# Exploring a nanobody's interface with a monooxygenase

The starting design is a 112-residue nanobody modelled against an antibiotic biosynthesis monooxygenase from Pseudomonadota. All structures and binding effects here, however believable, come from computation rather than measurement.

Target: MAIKFIVAVITAESGHADVVQKTLEAAVPVVRQEPGCLQYELHHDQSKPGRFVMVEQWQDAEALKLHSEAPAFRQLSGVLNGRASLDILDLAKIV

Starting nanobody: EVQLVESGGGLVQAGGSLRLSCVASGIIIIGKRMAWYRQPPGNERDWVATIRTTGTEYADSVKGRFTVSRDNAKNTLYLQMNSLEPEDTATYYCWDSLFDIWGQGTLVTVSS

Backbone model:
């Protein structure tokens, strides 16, 4: 079973950075309890206010799929809509 | 159940336009890399266009005529096809790259 490496880049629209950050922070403890979540760590881009990065590892593709269907992600995506852009990078580890 | 369902295909004369839709259910498409492919009759499936949050890419054969877009609130991917040519005749499929999920396809026929 192959570990899924994900980086999600979240860029808040002007005036929405605080609510976006608080929403992402609230999701972290919930998502970390999801089956197969190996890593779920929230960062902010120090050079761009309102830009956040979630660094993720999931046990396999099934775990990631269940996460993408889970209430936590649905709720997060609802808050992001109209307030932030989301870019999901599906990564293959080189080294 | 996770599904991608294409619609909007049909018969159109050369030079015409169509807009295809791909409605996702069971998954949320926000932030994902998604694509359109097409399969001409009797041929293999060809890449048409890719969309990511950071931009779009197009096959040379459709560049300038086709535009891919999405509406996150409607969980729907679109393909606007302008200046259609008989060579564009194909079954068009949408694709979710993260989970390797394909729709059932929608047929576009371009008559001369």
């Amino acid at each position: 079973m192959a570990i899924k490496f994900i980086v999600a880049v979240i860029t808040a629209e002007s005036g929405h950075a605080d609510v976006v950050q608080k929403t992402l922070e609230a999701a972290v403890p919930v998502v970390r309890q999801e089956p197969g979540c190996l890593q779920y760590e929230l960062h902010h881009d120090q050079s761009k206010p309102g830009r956040f990065v979630m660094v993720e590892q999931w046990q396999d593709a099934e775990a990631l799929k269940l996460h993408s269907e889970a209430p936590a992600f649905r709720q997060l995506s609802g808050v992001l809509n109209g307030r932030a852009s989301l870019d999901i990078l599906d990564l293959a580890k080189i080294v | 159940e996770v599904q991608l369902v294409e619609s909007g295909g049909g018969l159109v004369q050369a030079g015409g336009s169509l807009r295809l839709s791909c409605v996702a259910s069971g998954i949320i498409i926000i932030g994902k890399r998604m694509a359109w492919y097409r399969q001409p009759p009797g041929n293999e499936r060809d890449w048409v266009a890719t969309i990511r949050t950071t931009g779009t890419e197009y096959a040379d054969s459709v560049k300038g005529r086709f535009t891919v877009s999405r509406d996150n609130a409607k969980n729907t991917l679109y393909l606007q096809m302008n200046s259609l040519e008989p060579e564009d005749t194909a079954t068009y499929y949408c694709w979710d790259s993260l989970f390797d999920i394909w729709g059932q396809g929608t047929l576009v026929t371009v008559s001369s």

Residues are numbered sequentially along each chain, not by an antibody scheme. The nanobody spans a helical stretch of the target and a neighbouring strand. Its framework Val2, CDR1 Ile28 and CDR3 Phe99 rest on the helical part, while CDR3 Leu98 reaches both. CDR1 Ile30 and Gly31 and CDR2 Thr53 meet the strand from target Leu86 to Ile88.

Each nanobody mutant is built on and compared with the reference, the best design so far.

## p.Gly26Tyr/p.Leu98Arg

Gly26 in CDR1 grazes target Glu69, and Leu98 packs against target Leu64 and Asp90. What happens with tyrosine and arginine in their places? Predicted affinity is far lower, and no reliable pose emerges. Arginine might pair with Asp90, but a charge beside Leu64 could be costly, as could the added bulk at 26.

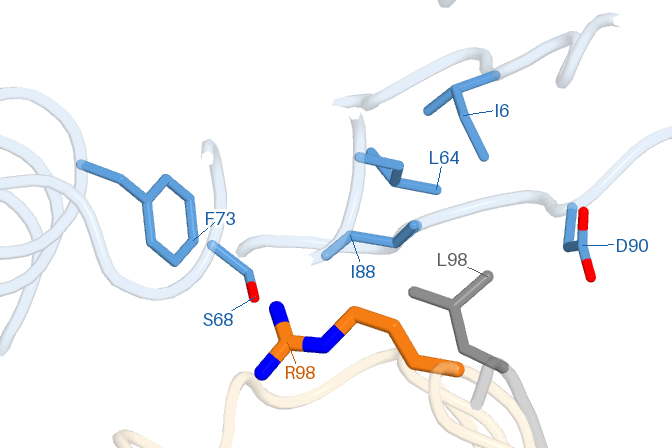
The p.Leu98Arg mutation overlaid on the reference pose near target Leu64, Ile88 and Asp90, with the old side chain gray, the new one orange and target residues blue. Throughout, dashed lines are the polar contacts of just the one model drawn; a bond that most other predictions lack is treated as absent in the text.

## p.Thr53Gln/p.Thr54Tyr

Thr53 hydrogen-bonds to the backbone of target Leu86 and leans on Leu86 and Asp87, while Thr54 skims Asp87. Is there room for glutamine and tyrosine? The pair is strongly disfavored by the calculation. Its placement is uncertain, perhaps because larger side chains crowd the strand.

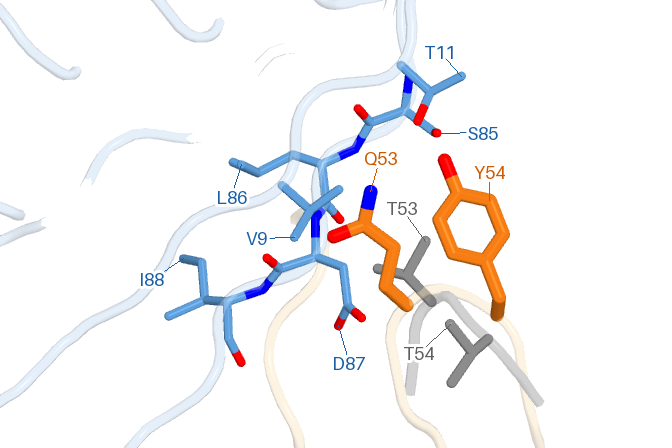
The p.Thr53Gln/p.Thr54Tyr pair overlaid on the reference pose beside target Ser85 to Ile88.

## p.Thr53Ile/p.Phe99Met

Thr53 bonds to the target strand, and Phe99 lies against target Leu64, Lys65 and Ser68. Can isoleucine and methionine stand in? This mutant is a much poorer predicted binder, with no dependable pose. It gives up both a hydroxyl and a flat ring, and either loss could matter.

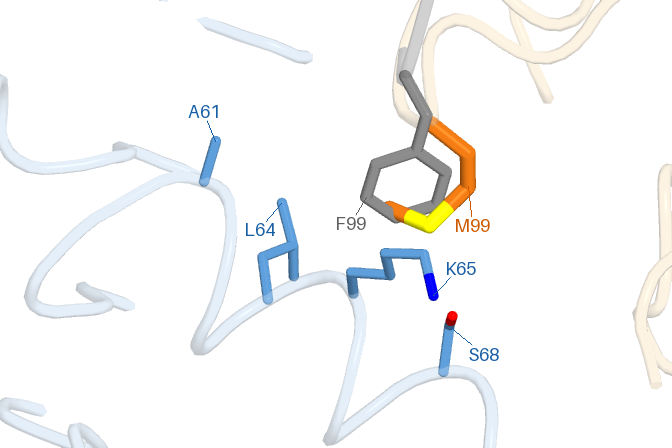
The p.Phe99Met mutation with target Ala61, Leu64, Lys65 and Ser68.

## p.Ile30Phe/p.Thr53Gly

Ile30 and Thr53 both touch target Leu86. What if the first becomes an aromatic ring and the second loses its side chain? The combination is predicted to improve binding greatly, and it becomes the reference.

Phe30 keeps Leu86 and also reaches target Ser77 and Leu80, bridging helix and strand. Gly53 trades threonine's contacts for a backbone hydrogen bond to target Asp87. Broader nonpolar packing is a plausible explanation, though the two mutations cannot be separated here.

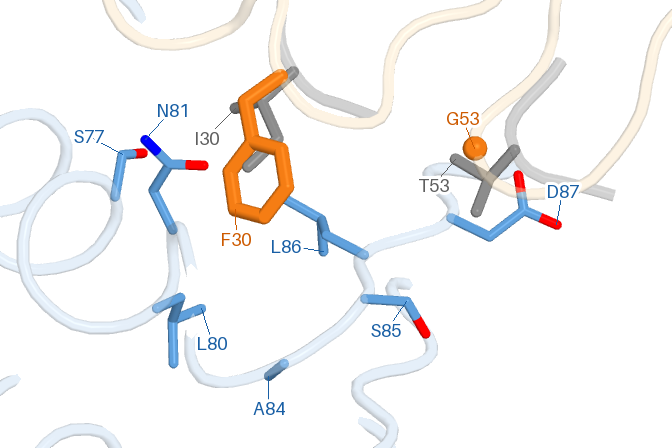
The p.Ile30Phe/p.Thr53Gly pair with target Ser77, Leu80, Leu86 and Asp87.

## p.Arg52Lys/p.Gly53Ser

Arg52 in CDR2 brushes target Asp87 and Leu89, and Gly53 bonds to Asp87 through its backbone. How do lysine and serine fare? They are expected to reduce affinity sharply. Lys52 holds no stable contact, while Ser53 still bonds to Asp87 and packs against it. Such modest changes do not readily explain the drop.

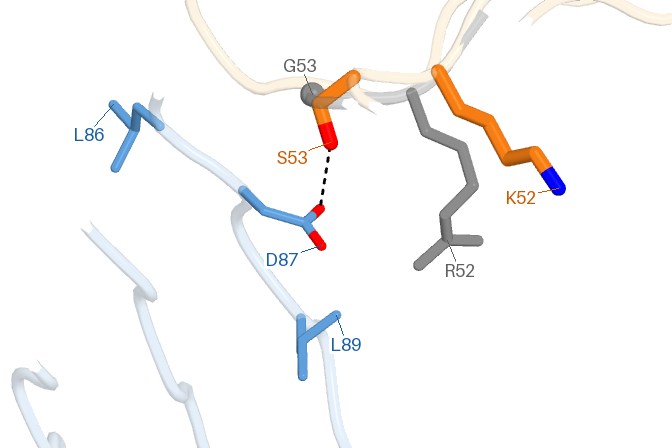
The p.Arg52Lys/p.Gly53Ser pair with target Leu86, Asp87 and Leu89.

## p.Phe30Met/p.Gly31Lys

Phe30 covers target Ser77, Leu80 and Leu86, and Gly31 shares a backbone hydrogen bond with target Ile88. Will the loop take methionine and lysine? The calculation heavily disfavors them and settles on no pose. The ring is gone, and a side chain at 31 may push the two backbones apart.

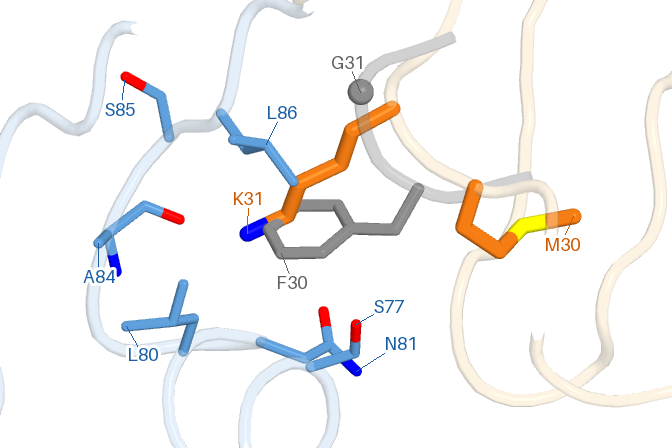
The p.Phe30Met/p.Gly31Lys pair overlaid on the reference pose near target Ser77, Leu80 and Leu86.

## p.Gly31Pro/p.Phe99Pro

Gly31 pairs with target Ile88, and Phe99 rests on the helix around target Lys65. What does proline do at both sites? It is predicted to impair binding severely, leaving the docking unresolved. Proline restricts the backbone and lacks an amide hydrogen, so it could distort either loop.

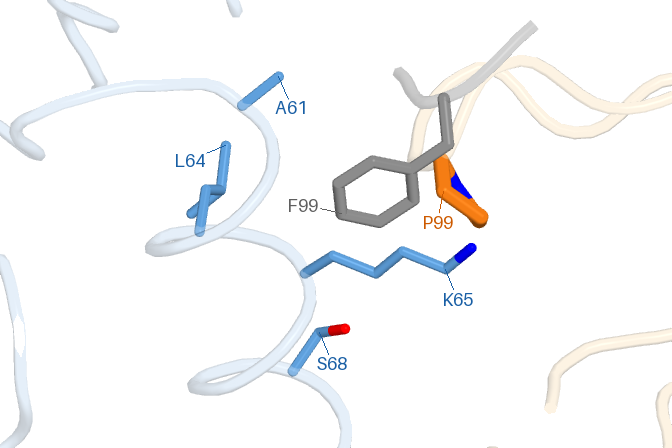
The p.Phe99Pro mutation overlaid on the reference pose by target Leu64, Lys65 and Ser68.

## p.Arg52Lys/p.Thr54Pro

Arg52 and Thr54 both make glancing contact with target Asp87, and Arg52 also with Leu89. Do lysine and proline suit these spots? Predicted affinity is lower. Lys52 only skims Asp87, Pro54 has no lasting contact, and the unchanged Gly53 loses its bond to Asp87. That suggests even lightly touching residues help position their neighbours.

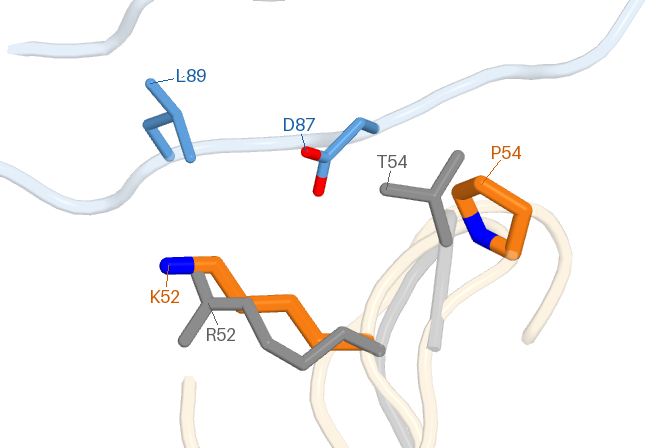
The p.Arg52Lys/p.Thr54Pro pair with target Asp87 and Leu89.

## p.Gly31Glu/p.Leu98Phe

Gly31 meets the backbone of target Ile88, and Leu98 sits against target Leu64 and Asp90. What of glutamate and phenylalanine? The result is a far poorer predicted binder that cannot be placed with confidence. Phenylalanine keeps 98 nonpolar but may be too large, and glutamate adds bulk and charge where the backbones meet.

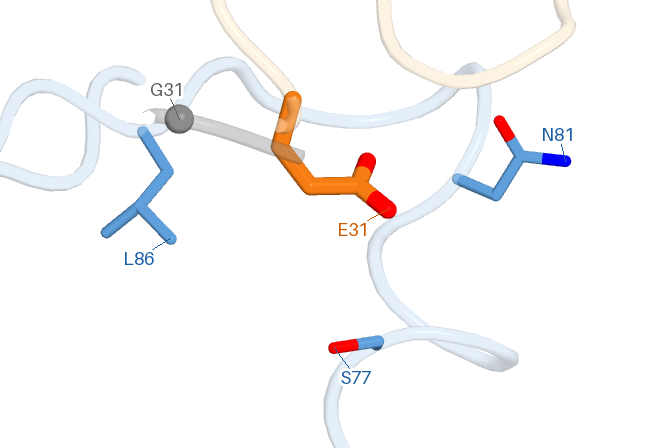
The p.Gly31Glu mutation with target Ser77, Asn81 and Leu86.

## p.Ile28Val/p.Gly31Ile

In the reference, Ile28 packs against target Phe73 and Arg74, and Gly31 bonds to target Ile88. Can one shrink to valine while the other grows to isoleucine? This is expected to reduce affinity greatly, and no convincing pose is found. Substitutions at 31 of very different chemistry now share this outcome, hinting at a need for glycine, although each came with another mutation.

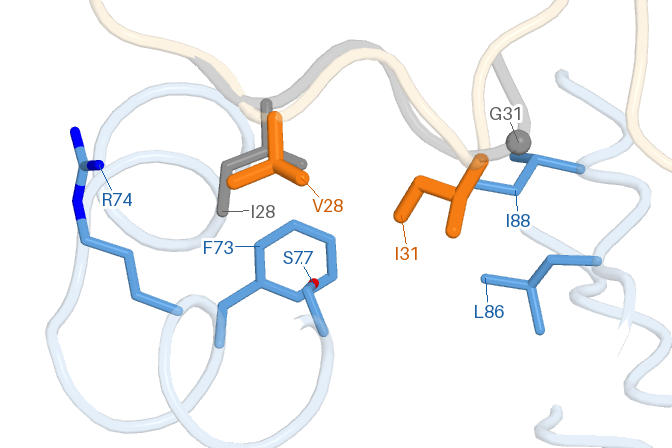
The p.Ile28Val/p.Gly31Ile pair with target Phe73, Arg74, Leu86 and Ile88.

## p.Gly53Thr/p.Thr54Ser

Gly53 bonds to target Asp87, which Thr54 only grazes. What if threonine returns to 53, with serine next door? Predicted affinity is essentially unchanged, and the reference stays. Thr53 regains its bond to the target's Leu86 backbone and its packing on Leu86 and Asp87, while Ser54 touches Asp87 lightly. Glycine thus seems dispensable here, which points tentatively to Phe30 as the source of the earlier gain.

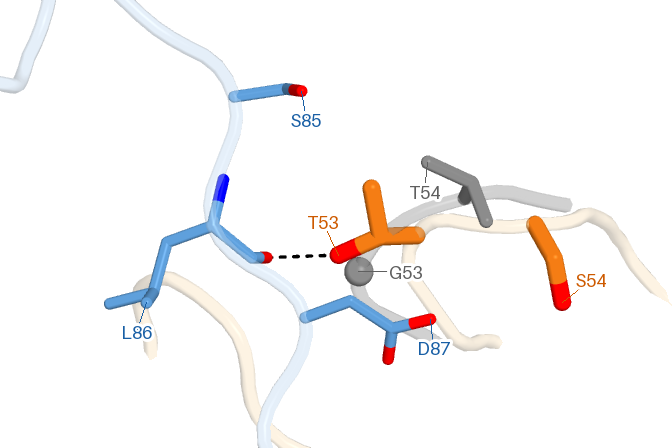
The p.Gly53Thr/p.Thr54Ser pair with target Ser85, Leu86 and Asp87.

## p.Phe30Met/p.Gly53Ser

Phe30 spans target Ser77, Leu80 and Leu86, and Gly53 engages target Asp87. How do methionine and serine compare? They are predicted to impair binding substantially. Met30 keeps the leucines but misses Ser77, and the binder's Ile28 slips off target Arg74. Ser53 bonds to both the Leu86 backbone and Asp87, so extra hydrogen bonds apparently do not offset the thinner packing, though serine itself may share the blame.

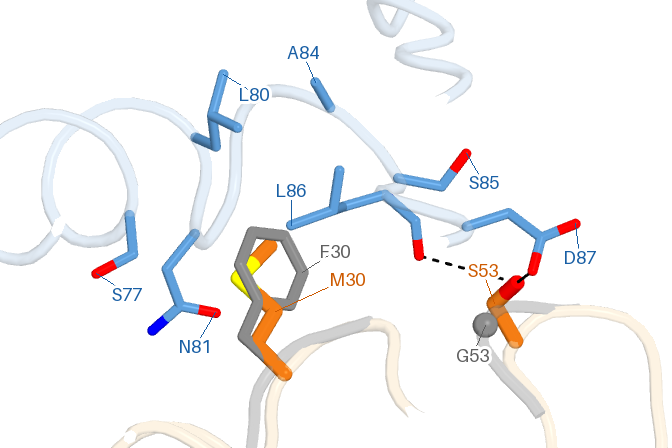
The p.Phe30Met/p.Gly53Ser pair with target Ser77, Leu80, Leu86 and Asp87.

## p.Gly26Ser/p.Gly53Met

Gly26 lies at the fringe by target Glu69, and Gly53 against target Asp87. Can they carry serine and methionine? The mutant is strongly disfavored by the calculation and has no trustworthy pose. Methionine may be too long for 53, or the loop may need glycine's flexibility at 26.

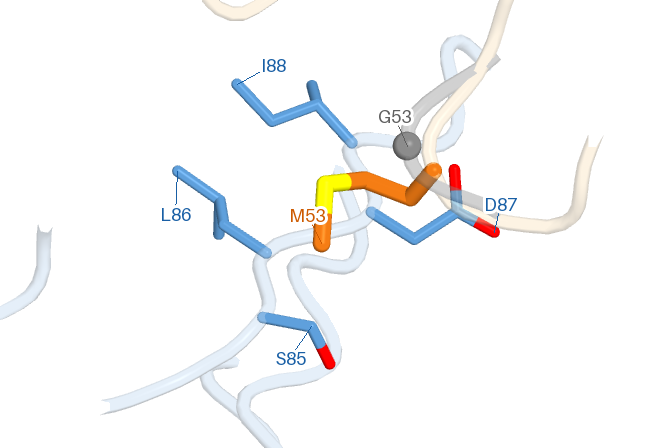
The p.Gly53Met mutation overlaid on the reference pose along target Ser85 to Ile88.

## p.Phe30Gln/p.Leu98Lys

Phe30's partners include target Leu80 and Leu86, and Leu98 touches target Leu64 and Asp90. What do glutamine and lysine bring? Predicted affinity is much lower, with the binding mode undetermined. Both put polar groups against leucines, which probably offer little in return for the water those groups shed.

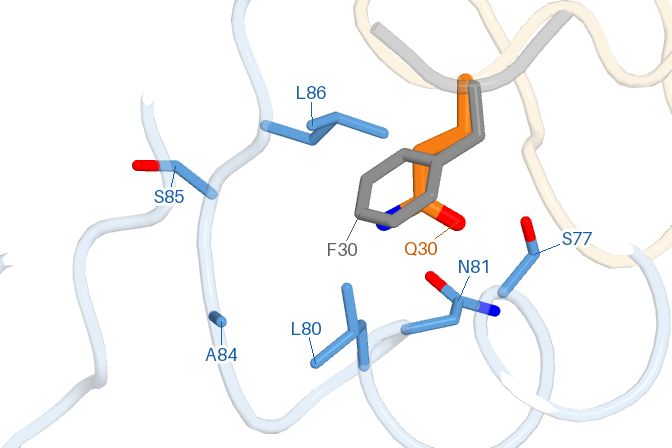
The p.Phe30Gln mutation overlaid on the reference pose near target Ser77, Leu80 and Leu86.

## p.Phe30Thr/p.Leu98Tyr

Phe30 links the target's helix and strand at Leu80 and Leu86, while Leu98 lies between target Leu64 and Asp90. Do threonine and tyrosine fit? They make a considerably poorer predicted binder, and the model gives no firm placement. Threonine is probably too short to span its site, and tyrosine may overfill the other.

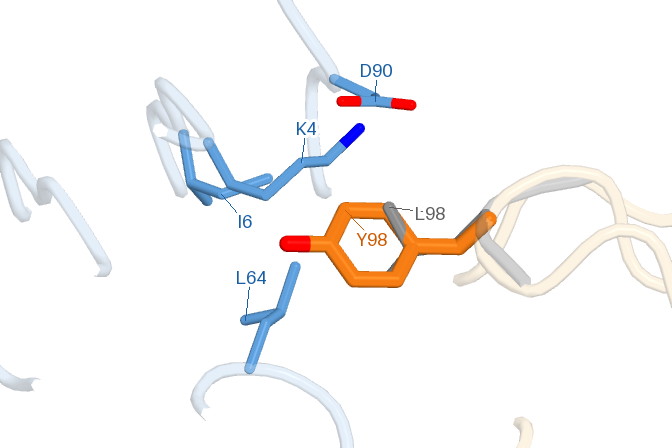
The p.Leu98Tyr mutation overlaid on the reference pose with target Lys4, Ile6, Leu64 and Asp90.

## p.Ile28Asp/p.Arg52Met

Ile28 rests on target Phe73 and Arg74, and Arg52 skims target Asp87 and Leu89. What follows from aspartate and methionine? A large loss of affinity is expected. Asp28 keeps Phe73 and bonds to target Ser77, but loses Arg74 despite their opposite charges. Met52 just brushes Asp87. The likely costs are a charge against an aromatic ring and the removal of a positive charge near Asp87.

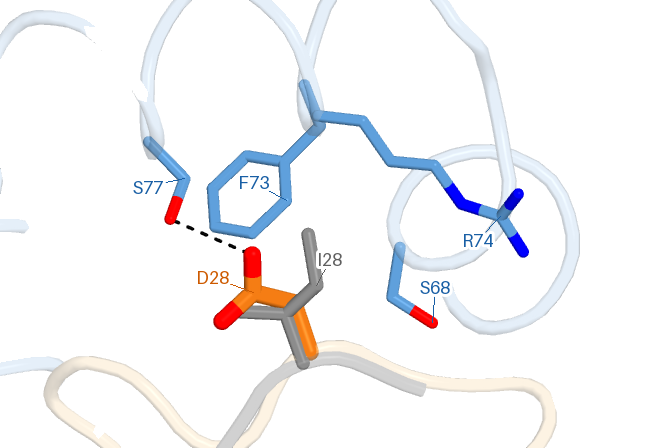
The p.Ile28Asp mutation with target Ser68, Phe73, Arg74 and Ser77.

## p.Ile28Thr/p.Phe30Thr

Together, Ile28 and Phe30 cover target Phe73, Arg74, Ser77, Leu80 and Leu86. Can threonine serve at both positions? The swap is predicted to impair binding markedly. Thr28 retains only Phe73, and Thr30 only Leu86. The smaller, more polar side chains seem to leave too much of the helix uncovered.

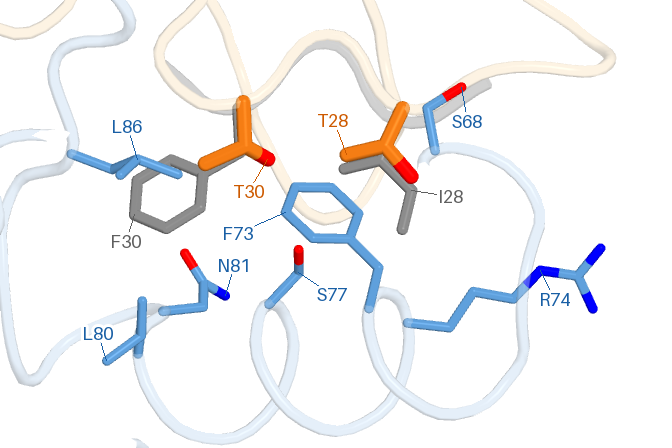
The p.Ile28Thr/p.Phe30Thr pair with target Phe73, Arg74, Ser77, Leu80 and Leu86.

## p.Lys32His/p.Thr54Ser

Lys32 in CDR1 grazes target Ile88, as Thr54 does target Asp87. What changes with histidine and serine? The pair is expected to enhance affinity and becomes the reference.

His32 still only brushes Ile88, but Ser54 now hydrogen-bonds to Asp87. The binder's Arg52 gains a bond to the Ile88 backbone, and its Leu98 gains packing against Ile88, suggesting a closer fit along the strand. Ser54 made no such bond in the mutant with Thr53 and Lys32, so its effect may depend on its surroundings, and neither mutation can take sole credit.

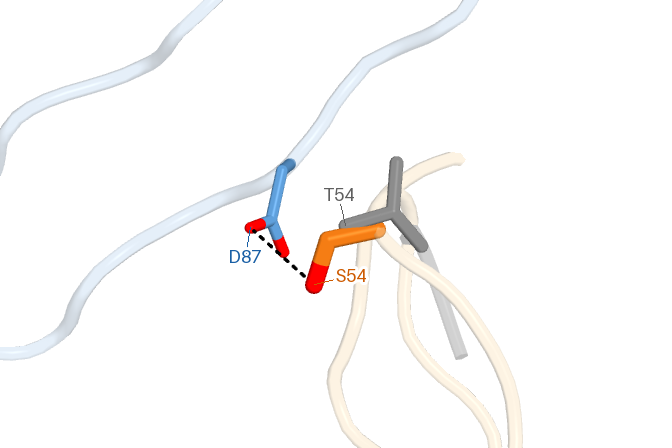
The p.Thr54Ser mutation with target Asp87.

## The resulting design

The best design carries p.Ile30Phe/p.Lys32His/p.Thr53Gly/p.Thr54Ser. Its predicted affinity is far higher than the starting nanobody's, and its interface is modelled with confidence.

Final nanobody: EVQLVESGGGLVQAGGSLRLSCVASGIIIFGHRMAWYRQPPGNERDWVATIRGSGTEYADSVKGRFTVSRDNAKNTLYLQMNSLEPEDTATYYCWDSLFDIWGQGTLVTVSS

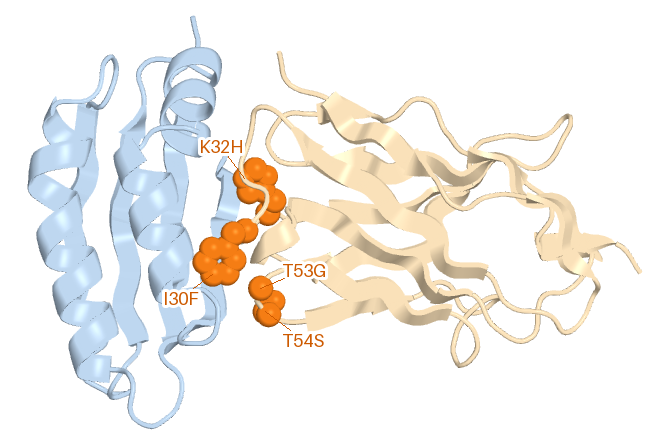
The whole final complex, with the target pale blue, the binder pale orange and side chains that differ from the start as orange spheres.

## What this target wants

On the helical side, the predictions favor well-fitted nonpolar side chains. The binder's Phe30 bridges target Ser77, Leu80 and Leu86. Its Ile28 covers target Phe73 and Arg74 and shares a backbone bond with Ser68. Its Leu98 packs against target Leu64, Ile88 and Asp90, and its Phe99 against Leu64, Lys65 and Ser68.

Along the strand, they favor close backbone contact and polar partners for target Asp87. The binder's Gly31 pairs with target Ile88, and its Arg52 bonds to the Ile88 backbone while forming a salt bridge with Asp87. Its Gly53 and Ser54 also bond to Asp87, although threonine appears workable at 53.

The calculations disfavor mutants with smaller or more polar residues at binder positions 28 and 30, charged or aromatic ones at 98, or long ones at 53. The same goes for proline at 54 and for replacing Gly26, Gly31, Arg52 or Phe99. Since every mutant carried two mutations, these are patterns across pairs rather than verdicts on single residues.